Designing a minibinder against a halobacterial dehydrogenase domain

The target is a 3-hydroxyacyl-CoA dehydrogenase NAD binding domain-containing protein from Halobacteria.

Target sequence: MVVALEEIEIVSVVGAGQMGRGIAAVAALAGYEVFLNDVDESQLTEAEEEIEWSYGKAVENDSATAAETEAALDRITFTTELEAAVNDADFVTEAAVEKQSVKEDIFADLDRAAPWDAILATR

Starting binder sequence: QRRRRSLDFRARYRGTPFFFRFVFDEDSPDPDDQVIQVVDPPPDPDDLPVPRAAVLFAFLYYYRNFFLNEDPNPSIFDQLTRARERLRRAR

Every structure, gain, loss and tie described here is estimated by computation, not measured.

1. What does R64Q do in the binder's first helix? It is predicted to be neutral, so the starting design remains the baseline. Glutamine rests against target M19, G22 and I23 just as arginine does, suggesting that this helical patch has no need of a positive charge.

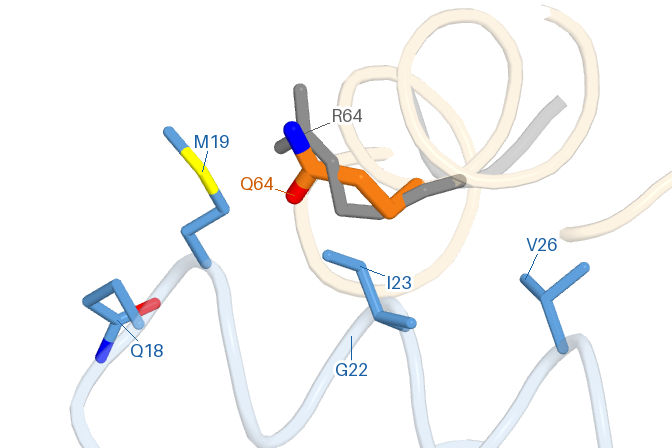
R64Q beside target M19, G22 and I23, with the old side chain gray, the new one orange and the target blue. Here and below, any dashes link polar atoms that lie close in one sampled model; the text goes by what most predictions agree on, which may be fewer bonds.

2. How does R12I, in the binder's first strand, fare? Predicted binding is essentially unchanged, and R12 stays. Isoleucine gives up the salt bridge to target D111 but keeps the backbone hydrogen bond to target L120. The backbone pairing may matter more here than the charge.

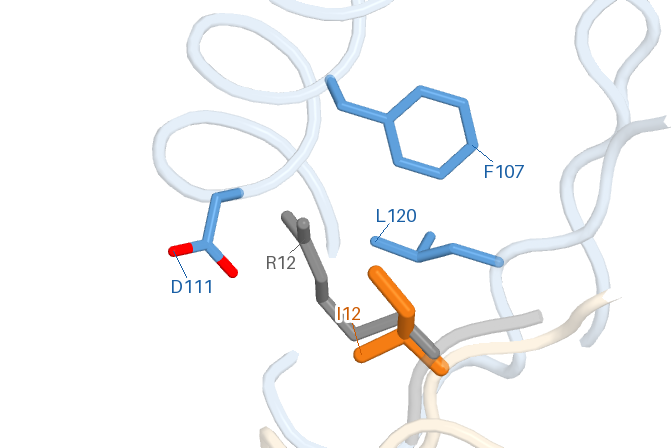
R12I with target F107, D111 and L120.

3. What follows from F77M in the binder's second helix? The edit is predicted to be beneficial and joins the baseline. Phenylalanine lies against target L29, whereas methionine also reaches target A64 and E68, and binder L80 now meets that same leucine. A flexible nonpolar chain probably follows this surface better than a rigid ring.

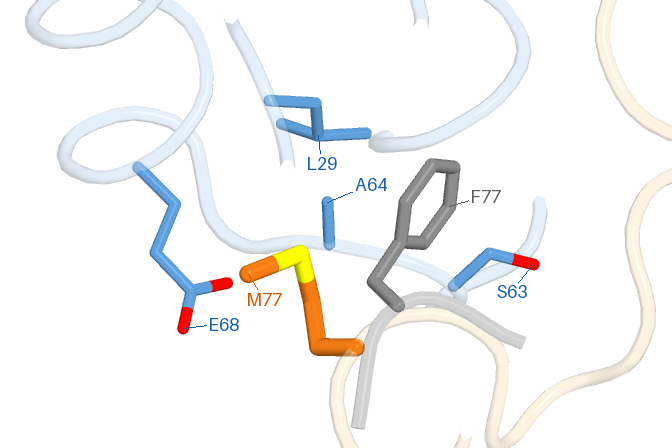
F77M among target L29, S63, A64 and E68.

4. One helical turn along, what is the effect of L80I? It is predicted to weaken binding and is dropped. Leucine sits against target L29 and A30, while isoleucine makes no lasting contact. The two are equal in size, but isoleucine branches closer to the backbone, which likely puts its bulk in the wrong place.

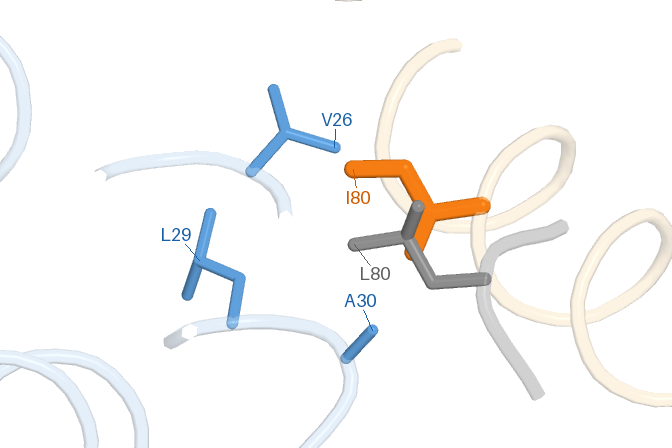
L80I near target V26, L29 and A30.

5. How does L68Y, in the first helix, compare with the baseline? The variant is a poorer predicted binder, so leucine stays. Tyrosine keeps the contact with target G22 and adds target S54, but neighboring binder F67 loses target A25. The larger ring may disturb the local fit.

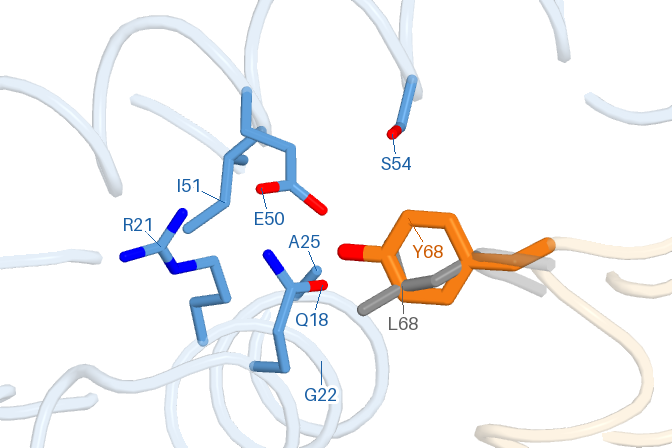
L68Y with target G22, A25 and S54.

6. What happens with R10V in the first strand? This edit is predicted to be deleterious and is set aside. The backbone hydrogen bond to target T122 survives, but the side chain no longer leans on that threonine. Valine suits strands in general, yet seems unable to supply the contact that arginine's long stem makes.

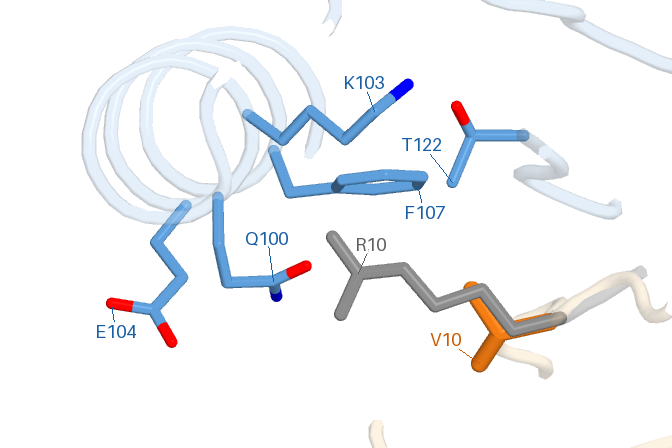
R10V with target Q100, F107 and T122.

7. What comes of A11I/F57Y/R64A, spanning the first strand and first helix? Together they are predicted to strengthen binding, and all three enter the baseline. Binder I11 adds target I119 to alanine's contact with target A121. Binder Y57 keeps target F91, T93 and A121 but leaves T122, while binder A64 keeps target G22 and I23 but leaves M19.

Elsewhere, binder M77 trades target E68 for S63, binder F9 loosens from target R123, and binder P72 loses its backbone hydrogen bond to target S63. Fuller nonpolar coverage of the target's strands could explain the gain, but no single edit can be credited.

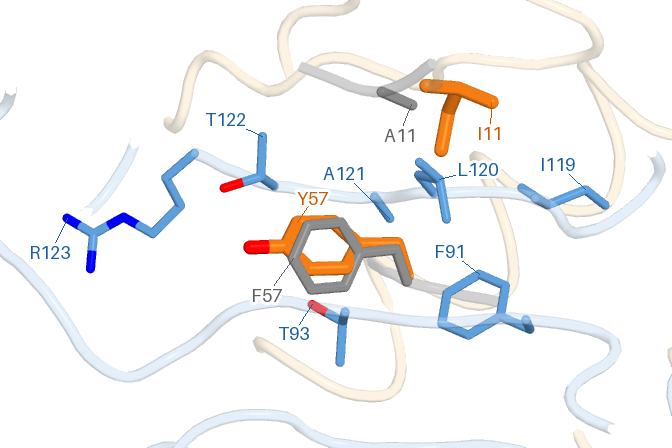
F57Y and A11I against target F91, T93, I119 and A121.

8. What is the result of F9L/L68E/P72D? Predicted binding weakens, and the baseline stands. The binder's strand residue 9 and loop residue 72 have only marginal contacts to begin with. The clearer change is that E68 merely grazes target G22, where leucine rests; binder I11 also loses target I119, and binder M77 loses target S63. Extra negative charge may be unwelcome on this acidic target, though the edits cannot be separated.

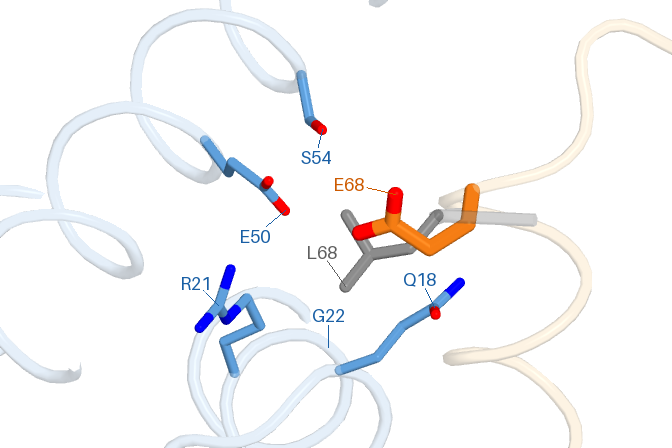
L68E near target R21, G22, E50 and S54.

9. Where does R2P/F67V/L68Q leave the design? It is predicted to bind about as well as the baseline and is not adopted. Binder loop residue 2 stays clear of the target, and Q68 retains target G22. Valine at binder position 67, however, loses all of phenylalanine's contacts, with target A25, V26, L29, S54 and Y55. The contacts do not explain why so broad a loss is tolerated.

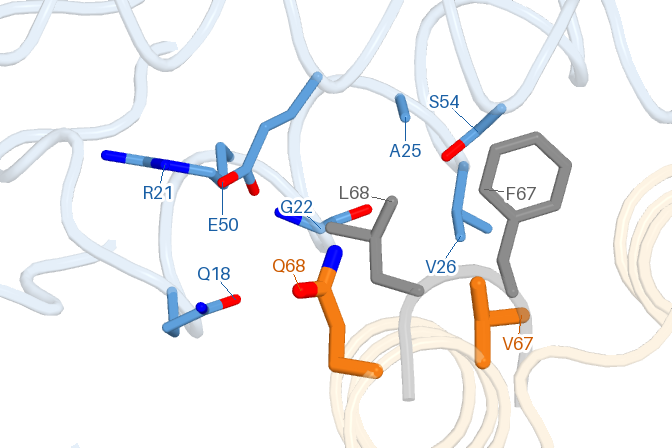
F67V and L68Q facing target G22, A25, V26 and S54.

10. What about A90Q, in the binder's tail? The prediction is neutral, and alanine remains. Neither side chain engages the target consistently, so the added amide has no evident partner there.

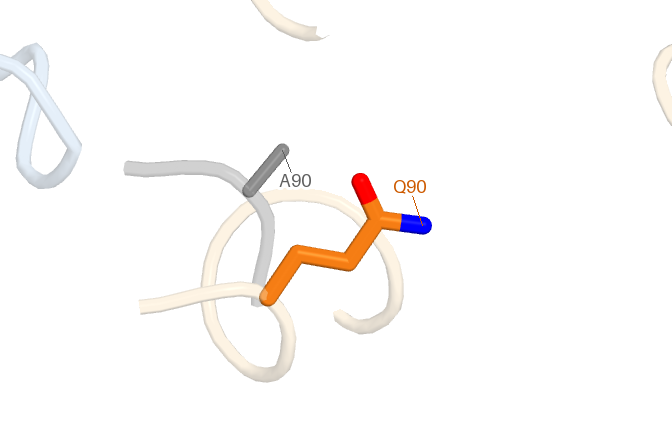
A90Q with the old binder overlaid on the new pose and no target residue near enough to draw.

11. How does T81K/A90Q/R91Y perform? The combination is also predicted to be neutral and is left behind. In the second helix, binder K81 replaces a faint touch on target S63 with a salt bridge to target E68, and binder P72 gains target A58. In the tail, Q90 stays free and Y91, like arginine, only brushes target E6. Surface salt bridges compete with water, which may limit the return on this one.

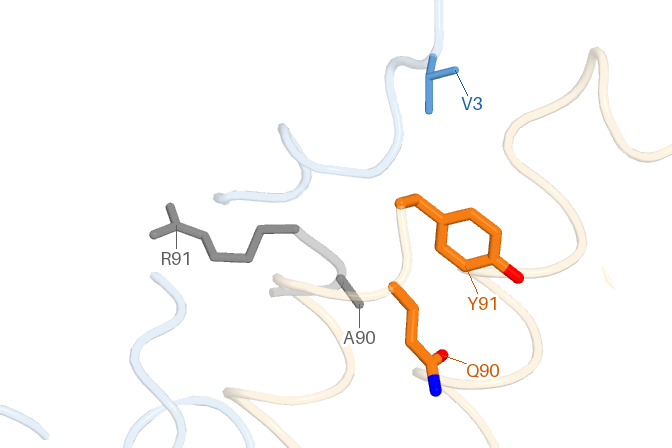
R91Y and A90Q near target V3, with the old binder overlaid on the new pose.

12. What does A64S change? Predicted binding holds level, so alanine is kept. Serine meets the same target residues, G22 and I23, with no apparent benefit from its hydroxyl. As in step 1, this position in the first helix looks tolerant.

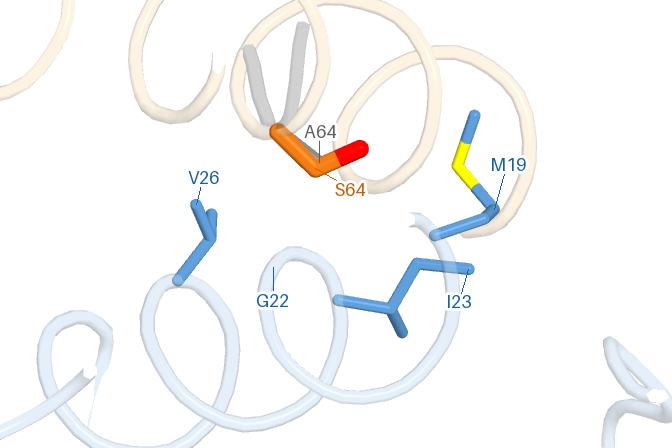
A64S beside target M19, G22 and I23.

13. What is the net effect of R10L/Y13H/L68Y? The set is predicted to be neutral and is not carried forward. Binder L10, unlike valine in step 6, keeps both the hydrogen bond and the side-chain contact with target T122. Binder H13 retains target D117 and I119, adding target L5 and a hydrogen bond to the D117 backbone. Binder Y68 shifts from target G22 to Q18. Gains in the strand might offset the tyrosine, which is deleterious alone in step 5, although the baseline has since changed.

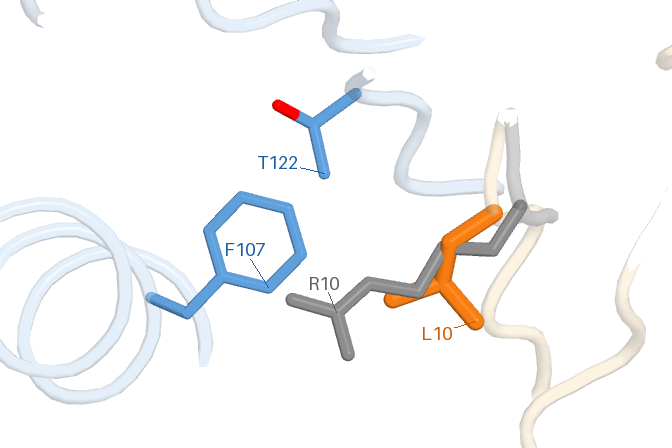
R10L with target F107 and T122.

14. How does R10W/Y57L/F67L turn out? It gives a poorer predicted binder and is discarded. Binder W10 keeps its backbone bond but loses side-chain contact with target T122, as valine does. Binder L57 lets go of target T93, and binder L67 holds only target V26 and S54. Other contacts shuffle, including a new salt bridge from binder R52 to target E6. Thinner packing is a plausible cause, but step 9 cautions against blaming position 67.

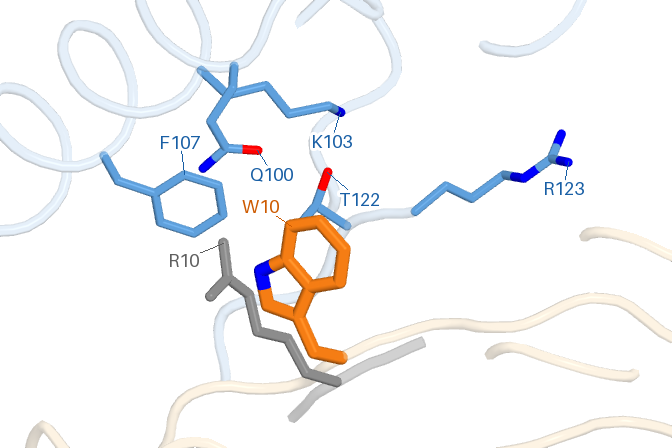
R10W with target Q100, F107, T122 and R123.

15. What does L87A do, late in the second helix? It is predicted to be beneficial and becomes part of the baseline. Leucine only skims target A30 and Y32, and alanine makes no sustained contact. Farther off, binder F67 gains target A58, binder I76 gains target S63, binder M77 swaps target S63 for E68, and binder I11 loses target I119. Trimming an underused side chain may let the helix settle differently, but the local contacts do not explain the gain.

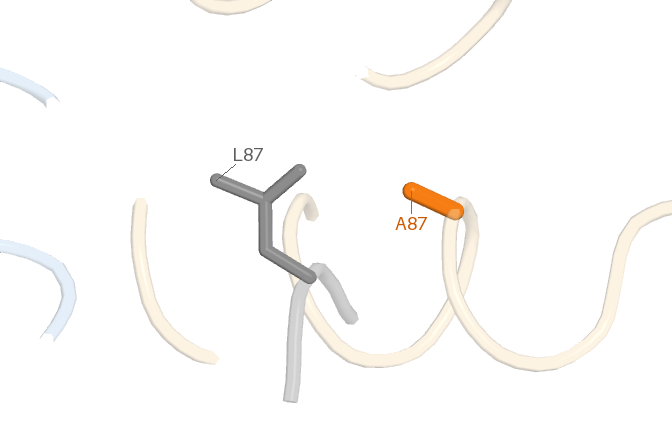
L87A with the old binder overlaid on the new pose and no target residue near enough to draw.

16. What is the outcome of N65T in the first helix? Binding is predicted to weaken, so asparagine stays. Both side chains only graze target M19. Binder F67 loses target A58, but that also happens without penalty in step 2. Threonine's branch near the backbone may strain the helix; the contacts leave the cause open.

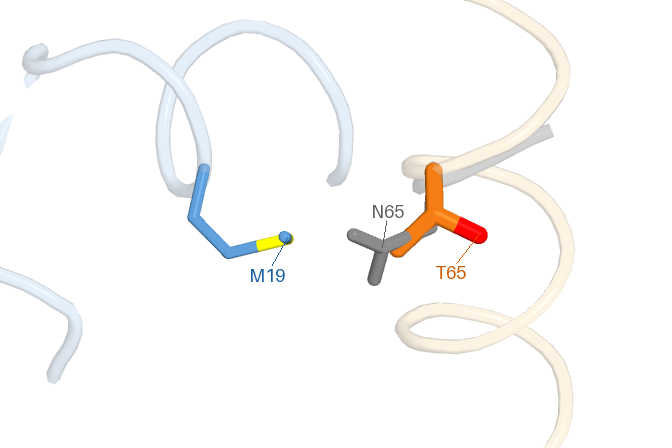
N65T next to target M19.

The best design comes from step 15 and carries A11I/F57Y/R64A/F77M/L87A. It is a far better predicted binder than the start, with a confidently modelled interface.

Final binder sequence: QRRRRSLDFRIRYRGTPFFFRFVFDEDSPDPDDQVIQVVDPPPDPDDLPVPRAAVLYAFLYYYANFFLNEDPNPSIMDQLTRARERARRAR

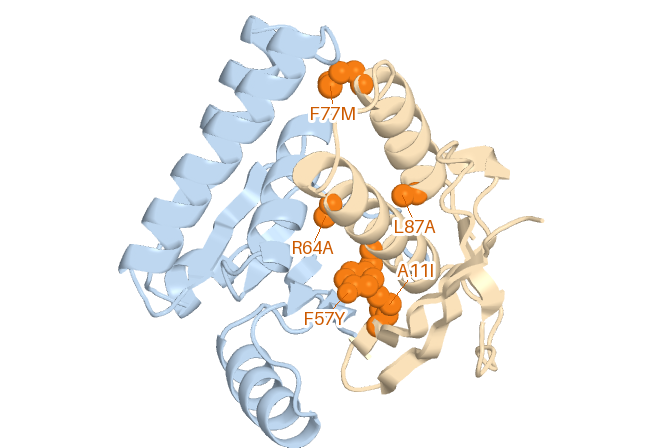
The whole final complex, with the target pale blue, the binder pale orange and side chains that differ from the start as orange spheres.

The predictions favor a binder strand that pairs, through the backbones of residues 10 and 12, with target T122 and L120. Position 10 does best with a side chain that also lies against target T122, as arginine and leucine do. Binder I11 and Y57, adopted together with A64, cover the target's strand face at F91, T93 and A121, with binder A53, L56 and L60 extending the nonpolar contact.

Around target V26, L29 and A30, the predictions favor leucine at binder position 80, flexible methionine at 77 and small alanine at 87. Near target G22, leucine serves at binder position 68, while 64 accepts varied side chains. Binder F67 makes broad contact, yet is replaceable in one combination, and the salt bridges tested at 12 and 81 show little predicted value. The edits to avoid are those that branch close to the backbone at 10, 65 and 80, and tyrosine on its own at 68.